# Designing a minibinder for DNA polymerase III subunit chi

The target is DNA polymerase III subunit chi from an unclassified Ferrovum: MTRIDFYTHIQDQNLLAQKLIEKAWQQKKTIWVRAANQAQAEAIDLGLWQLHLTSVIPHCLSDDPLAKEVPIVIDAKGLAPWHYDCLVNLHPEQFDYFARFERLLEIVSTDEQDKQFARLRFQHYRNRGFEIYTHNMSRK

The starting binder has 72 residues: QREIIKEMIKKFRKILEKYKQRLEENKNDPEARKEIFKEYRSELLKFVVEIMKQGGNEEAQKILVSLGKLIQ

This is the structural model for those sequences.
């Protein structure tokens, strides 16, 4: 049964994604990141190498030759995932493979269009009876 | 198993020293540092994959924490 956590009012989606990935990695979880586009995927990939000088988080893009060999994969190509512990979602469109995961982490920015798409995804999950938790980050 | 991991860390330390030296030599050149980092992360990823093949994700996590401390 997938647990769903929405993090809302996020100013820097990529930074929060990196921090959530690090937390899940420290808990010994595999992570699949669903990025909105290639530029975002590349930014998150680079940021994870630079997040902490003393932290080595094994990750790569989904099209890397070693992608099947690492526990953390960042995808912008729409590939079917091969890790199912944690899903970090930054893509606006509705999708169905989230139900295969133990946990879905939804990151919603302050952008009005992003919030509108997120409400549609939220309604989709709620209508299917998934357990949803909301964390409003506007209160810093 | 501990002996294999010790030899792997010893091998990687040489790679890390080369990377640190190149970064220092280019401390005022952001584009050069970006390319050096790209090369380093490719080498690091190959090394991490090899460690995970030896001991799996749990053992790899312990080794990677130890490597992080060496990088300091």
């Amino acid at each position: 049964m997938t647990r769903i956590d929405f993090y809302t009012h996020i100013q820097d989606q990529n930074l929060l994604a990196q921090k959530l990935i690090e937390k899940a990695w420290q808990q010994k979880k595999t992570i699949w990141v669903r990025a909105a586009n290639q530029a975002q995927a590349e930014a998150i990939d680079l940021g994870l190498w630079q997040l902490h000088l003393t932290s080595v988080i094994p990750h790569c893009l989904s099209d890397d030759p070693l992608a099947k060999e690492v526990p953390i994969v960042i995808d912008a190509k729409g590939l079917a995932p091969w890790h199912y512990d944690c899903l970090v979602n930054l893509h606006p469109e509705q999708f169905d493979y989230f139900a295969r995961f133990e946990r879905l982490l939804e990151i919603v920015s302050t952008d009005e269009q992003d919030k509108q798409f997120a409400r549609l995804r939220f309604q989709h999950y709620r209508n299917r009876g998934f357990e949803i938790y909301t964390h409003n980050m506007s209160r810093k | 198993q501990r002996e294999i991991i010790k030899e792997m860390i010893k091998k990687f330390r040489k790679i890390l020293e080369k990377y640190k030296q190149r970064l220092e030599e280019n401390k005022n050149d952001p584009e050069a540092r970006k390319e050096i980092f790209k090369e380093y992360r490719s080498e690091l990823l190959k090394f991490v994959v090899e460690i995970m093949k030896q001991g799996g994700n749990e053992e790899a996590q312990k080794i990677l924490v130890s490597l992080g401390k060496l990088i300091q």

The target site combines nonpolar side chains (Trp25, Leu46, Trp49, Val56, Pro58, Cys60, Leu66, Val70, Pro71) with charged ones such as Lys28, Asp64 and Glu69. Below, substituted residues belong to the binder, and the residues they contact belong to the target. All structures and outcomes are computed, and none is confirmed by experiment.

## Step 1

Problem: Leu45, in the binder's second helix, packs against target Cys60 and Leu66. What does Leu45 to Asp do?

Solution: Predicted binding is reduced, and no reliable pose emerges. A charge probably suits this nonpolar patch poorly.

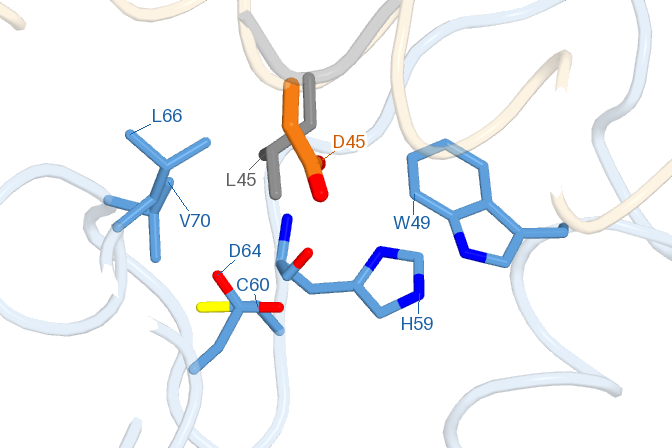
Leu45 to Asp near target Cys60 and Leu66, with the old side chain gray, the new one orange and target residues blue. These views use one predicted model apiece and draw its polar contacts as dashes; the description keeps to bonds found in a majority of the models.

## Step 2

Problem: Leu44 contacts Trp49, Leu45 contacts Cys60 and Leu66, Lys53 grazes Glu69, and third-helix Leu64 covers Trp25, Val56 and Pro58. What follows Leu44 to Ile, Leu45 to Gln, Lys53 to Val and Leu64 to Trp?

Solution: Predicted binding is weaker, and the binder's placement is uncertain. Polar Gln45 or bulky Trp64 could be responsible.

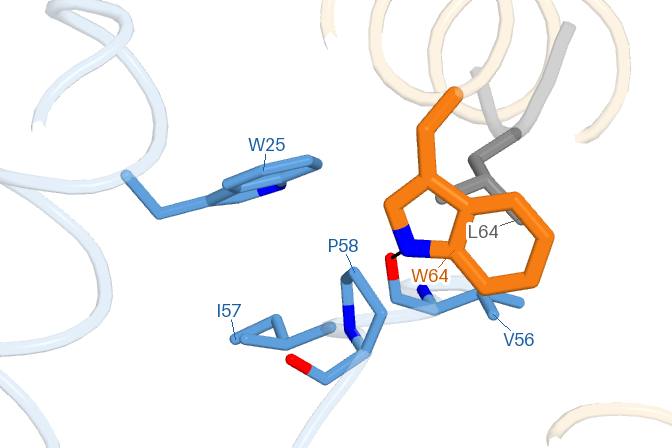
Leu64 to Trp beside target Trp25, Val56 and Pro58.

## Step 3

Problem: Second-helix Phe37 rests on Leu46, Trp49 and Gln50. How does Phe37 to Glu fare?

Solution: It is predicted to boost binding greatly and becomes the current lead. Glu37 makes no lasting contact, but binder Arg41 trades its salt bridge with Asp45 for packing on Leu46. Binder Leu64 and Gln72 gain hydrogen bonds to the backbones of Val56 and Leu53, respectively. Removing the ring may let the binder settle better.

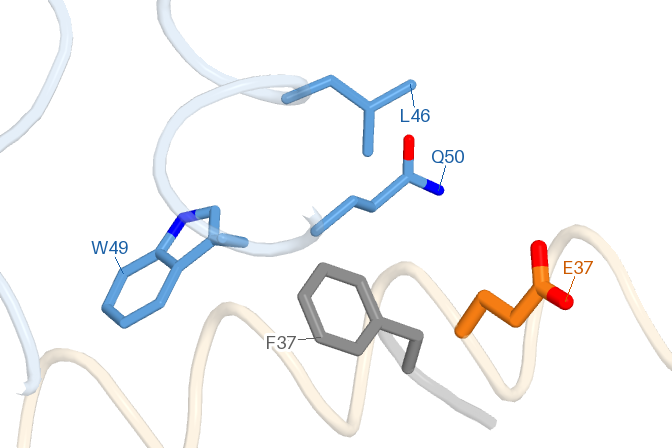
Phe37 to Glu beside target Leu46, Trp49 and Gln50.

## Step 4

Problem: Leu45 contacts Cys60 and Leu66, Lys46 brushes Leu66, and Gln61 touches Lys28 and Trp25, hydrogen-bonding to the latter's backbone. What about Leu45 to Glu, Lys46 to Leu and Gln61 to Met?

Solution: Predicted affinity falls sharply, with no dependable pose. The acid at 45 is a likely contributor, echoing step 1.

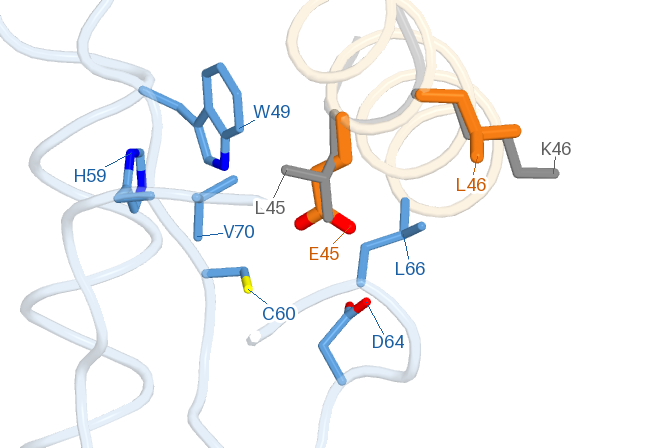
Leu45 to Glu and Lys46 to Leu, overlaid on the earlier pose near target Cys60 and Leu66.

## Step 5

Problem: Third-helix Leu67 only skims Val56. What does Leu67 to Tyr change?

Solution: Predicted binding is essentially unchanged, so the current lead stays. Tyr67 reaches Trp49, but the pose shifts, and binder Val48 and Met52 lose Pro58 and Pro71, respectively. Gains and losses may cancel.

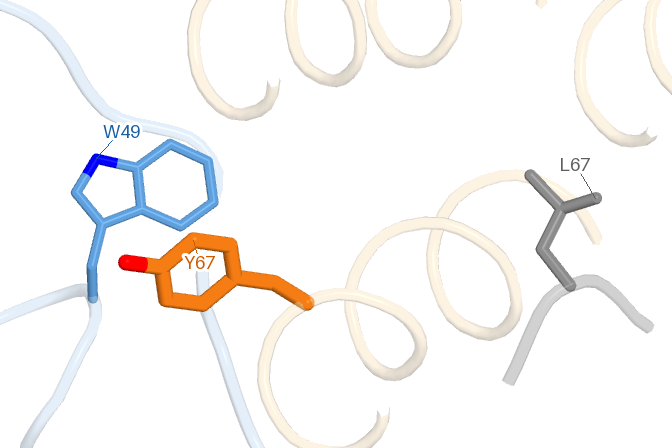
Leu67 to Tyr near target Trp49, with the old binder overlaid on the new pose.

## Step 6

Problem: Ser42 lacks a steady partner, Val48 touches Pro58, and Leu64 covers Trp25, Val56 and Pro58. What follows Ser42 to Arg, Val48 to Ile and Leu64 to Phe?

Solution: Predicted binding is improved, and all three carry forward. Arg42 forms a salt bridge with Asp64, Ile48 adds Trp49 and Val56, and Phe64 keeps the old contacts while adding a backbone hydrogen bond to Ser55. Charge pairing and fuller packing may both help.

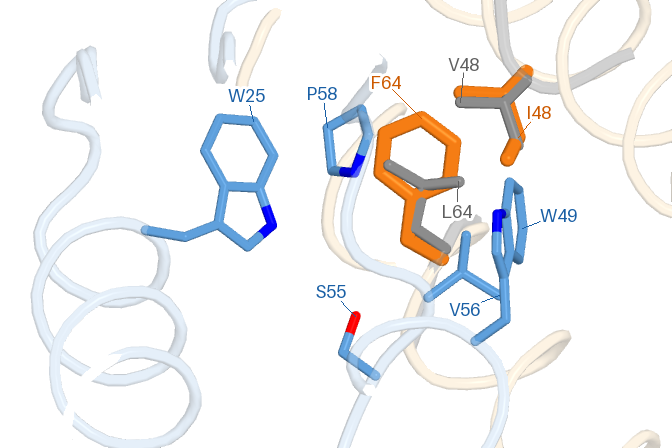
Leu64 to Phe and Val48 to Ile among target Trp25, Trp49, Val56 and Pro58.

## Step 7

Problem: Phe64 covers Trp25, Val56 and Pro58, Gly68 grazes Ser55 and Val56, and Gln72 touches His52 and bonds to Leu53's backbone. How do Phe64 to Leu, Gly68 to Lys and Gln72 to Glu fare?

Solution: They are predicted to diminish binding. Leu64 loses Pro58 and both backbone hydrogen bonds, Lys68 only brushes Thr54, and Glu72 disengages. These losses apparently outweigh a new salt bridge from binder Lys53 to Glu69.

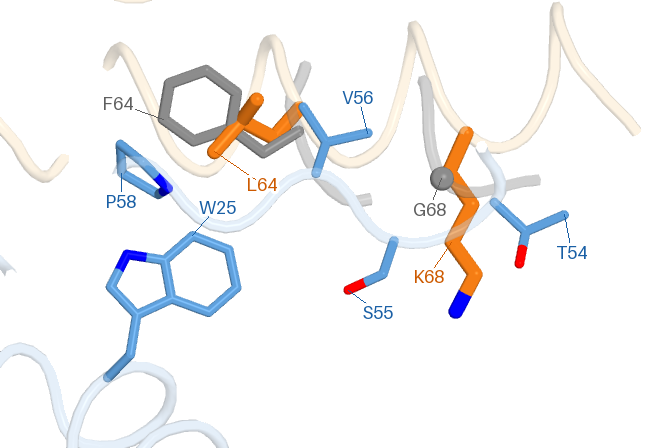
Phe64 to Leu and Gly68 to Lys near target Trp25, Thr54, Val56 and Pro58.

## Step 8

Problem: Arg42 pairs with Asp64, Leu44 contacts Trp49, and Val49 contacts Leu66 and Glu69. What follows Arg42 to Ser, Leu44 to Ile and Val49 to Met?

Solution: Predicted binding is much weaker. Ser42 keeps only a hydrogen bond to Asp64, Ile44 leaves Trp49, and Met49 moves to Pro58. The shifted pose also costs binder Ile48 its Val56 and Pro58 contacts, suggesting disrupted central packing.

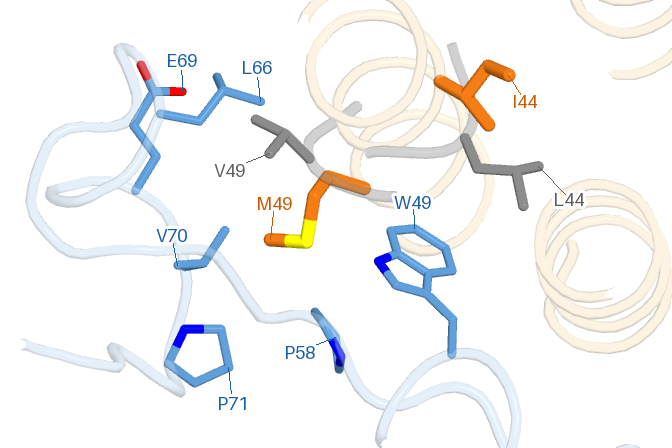
Val49 to Met and Leu44 to Ile near target Trp49, Pro58 and Leu66.

## Step 9

Problem: Arg41 contacts Leu46 and Trp49, Arg42 pairs with Asp64, Leu45 contacts Cys60 and Leu66, and Lys46 grazes Leu66. What about Arg41 to Asn, Arg42 to Lys, Leu45 to Phe and Lys46 to Arg?

Solution: The set is predicted to be very harmful, leaving the pose unresolved. Asn41 may be too short or Phe45 too bulky.

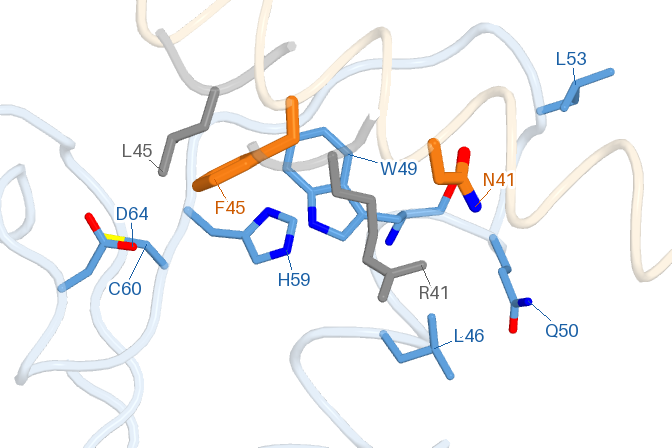
Leu45 to Phe and Arg41 to Asn near target Leu46, Trp49 and Cys60.

## Step 10

Problem: Binder Arg41, Leu44 and Leu45 together cover Leu46, Trp49, Cys60 and Leu66. What do Arg41 to Met, Leu44 to Ile and Leu45 to Ile do?

Solution: Predicted affinity falls steeply, without a trustworthy pose. All three replacements are nonpolar, so shape may matter: isoleucine branches near the backbone and fits helices less comfortably than leucine.

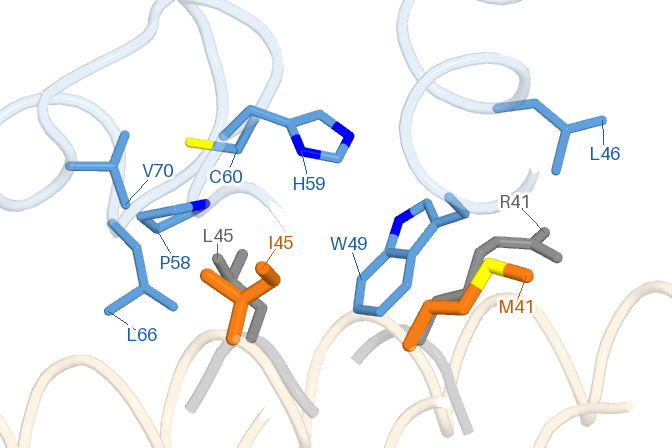
Leu45 to Ile and Arg41 to Met near target Leu46, Trp49, Cys60 and Leu66.

## Step 11

Problem: Gln61 contacts Trp25 and Lys28, Val65 has a backbone hydrogen bond to Ser55, and Ile71 skims Val56. What follows Gln61 to Arg, Val65 to Ala and Ile71 to Met?

Solution: Predicted affinity rises, making this the current lead. Arg61 preserves the old contacts, Ala65 and Met71 touch the target only lightly, and binder Met52 gains Val70. These small differences do not clearly explain the gain.

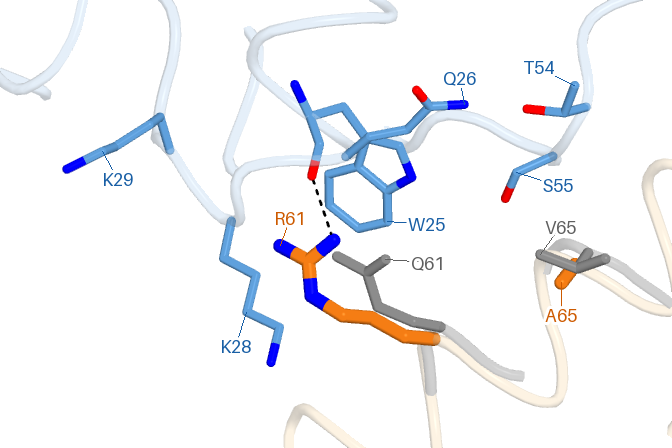
Gln61 to Arg and Val65 to Ala near target Trp25, Lys28 and Ser55.

## Step 12

Problem: Leu44 contacts Trp49, Met52 spans Pro58, Val70 and Pro71, Glu58 pairs with Lys28, and Leu67 contacts Val56. How do Leu44 to Met, Met52 to Leu, Glu58 to Asp and Leu67 to Met fare?

Solution: Together they are predicted to be helpful, and all carry forward. Leu52 retains only Val70, while the others keep their partners. The contacts leave the improvement unexplained.

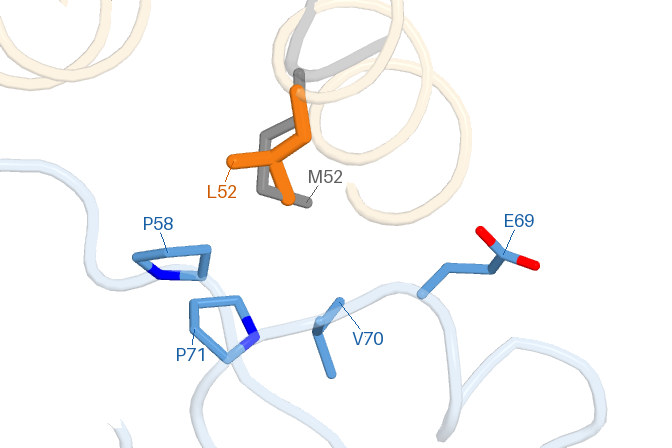
Met52 to Leu beside target Pro58, Val70 and Pro71.

## Step 13

Problem: Arg42 pairs with Asp64, Leu45 contacts Cys60 and Leu66, and Ile48 covers Trp49, Val56 and Pro58. What about Arg42 to Glu, Leu45 to Ala and Ile48 to Lys?

Solution: Predicted binding is greatly reduced, and no convincing pose remains. Glu42 could repel Asp64, Ala45 could leave a gap, and Lys48 could bury a charge.

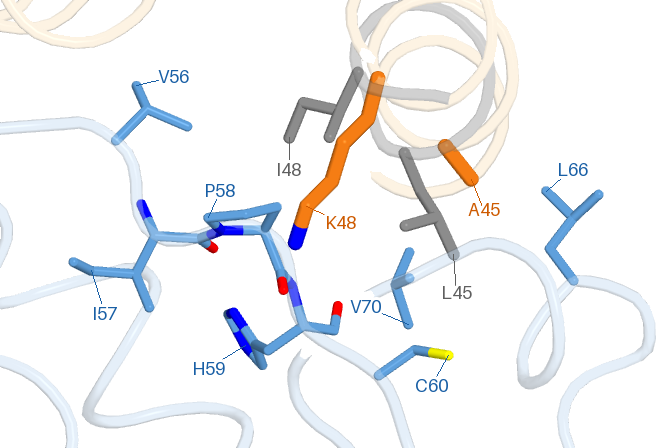
Ile48 to Lys and Leu45 to Ala, overlaid on the earlier pose near target Val56, Pro58 and Leu66.

## Step 14

Problem: Lys53 grazes Glu69, Ala65's backbone bonds to Ser55, and Ser66 has no steady partner. What follows Lys53 to Arg, Ala65 to Val and Ser66 to Glu?

Solution: They are predicted to be harmless, but the current lead stays. Arg53 forms a salt bridge with Glu69, Val65 only brushes Thr54 and Ser55, and Glu66 finds no partner. An exposed salt bridge may add little.

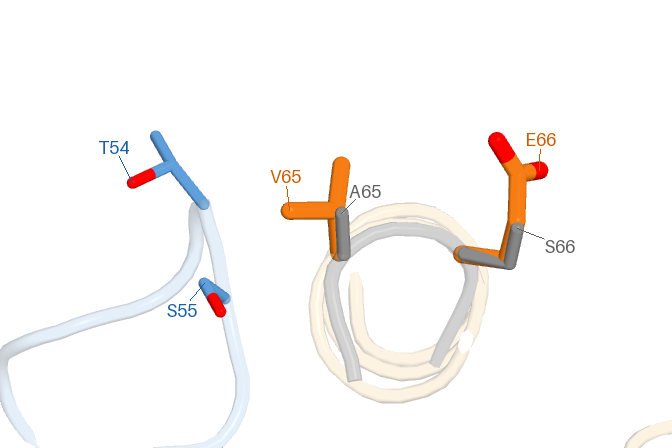
Ala65 to Val and Ser66 to Glu near target Thr54 and Ser55.

## Step 15

Problem: Gln1 makes no lasting contact, Lys46 skims Leu66, and Gly68 skims Ser55 and Val56. What do Gln1 to Ser, Lys46 to Glu and Gly68 to Ala do?

Solution: Predicted binding holds level, and none is kept. Ala68 packs against Ser55, perhaps offset by binder Phe64 losing its backbone hydrogen bonds and Asp58 its salt bridge.

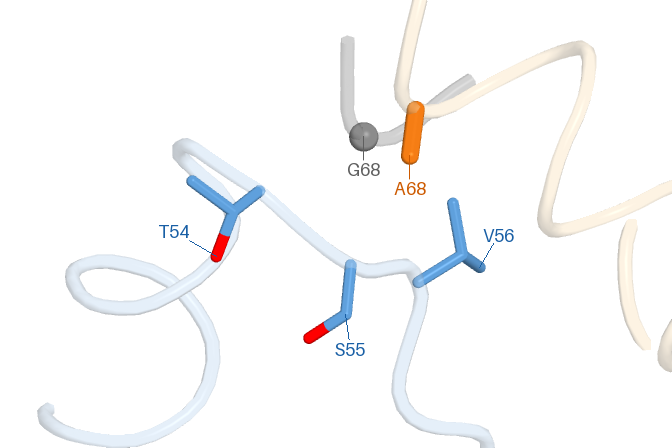
Gly68 to Ala beside target Thr54, Ser55 and Val56.

## Step 16

Problem: Ala65 bonds to Ser55 through its backbone. How does Ala65 to Val fare alone?

Solution: Predicted binding is about unchanged, and Ala65 stays. The bond persists, probably because it needs no particular side chain.

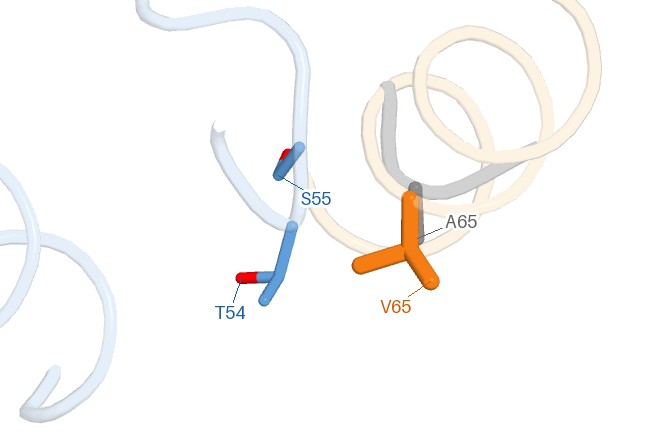
Ala65 to Val beside target Thr54 and Ser55.

## Step 17

Problem: Lys53 grazes Glu69, Asp58 pairs with Lys28, and Ala65 bonds to Ser55. What follows Lys53 to Ser, Asp58 to Asn and Ala65 to Ser?

Solution: Predicted affinity stays similar, and the current lead stands. Ser65 keeps the backbone bond, while Ser53 disengages and Asn58 loses the salt bridge, suggesting both charges are dispensable.

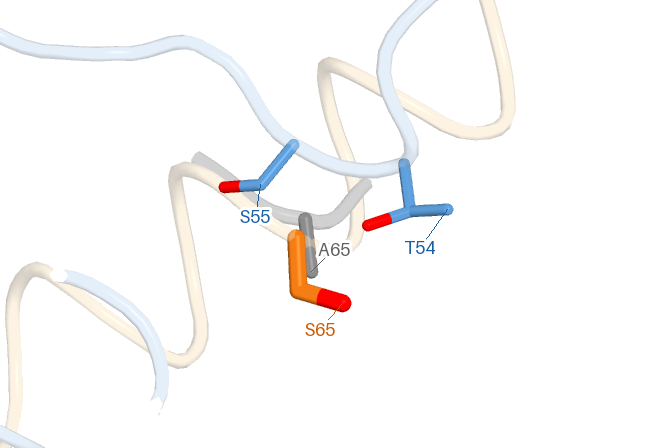
Ala65 to Ser beside target Thr54 and Ser55.

## What this target wants

The best design comes from step 12, with a confidently modelled interface and far stronger predicted binding than the start: QREIIKEMIKKFRKILEKYKQRLEENKNDPEARKEIEKEYRREMLKFIVEILKQGGNDEARKIFASMGKLMQ

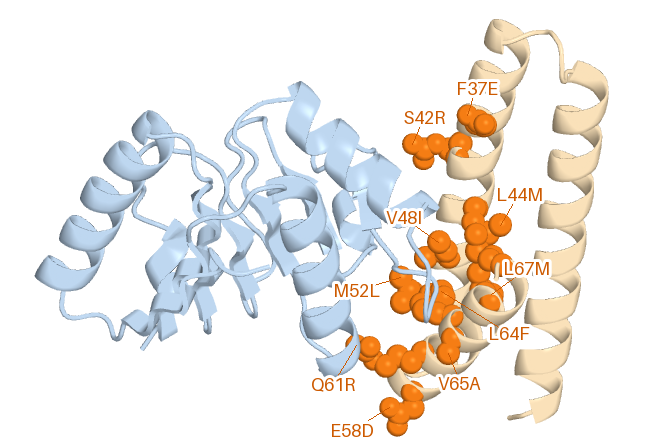
The final complex, with the target pale blue, the binder pale orange and side chains that differ from the start as orange spheres.

The predictions favor a nonpolar center on the binder: Leu45 against target Cys60 and Leu66, Ile48 and Phe64 over Val56 and Pro58, Met44 on Trp49, Val49 on Leu66, and Leu52 on Val70. Around it they favor long polar side chains: Arg41 along target Leu46 and Trp49, Arg42 paired with Asp64, Arg61 at Trp25, and Gln72 at Leu53's backbone. Most of this evidence comes from grouped substitutions, so individual contributions remain uncertain. Binder positions 53, 58 and 65 appear tolerant.

The predictions argue against Phe at binder position 37, where Glu does far better without a steady contact, and against charge at 45 or 48. Every variant replacing Leu45 or introducing Ile44 has weaker predicted binding, although only Leu45 to Asp is tested alone.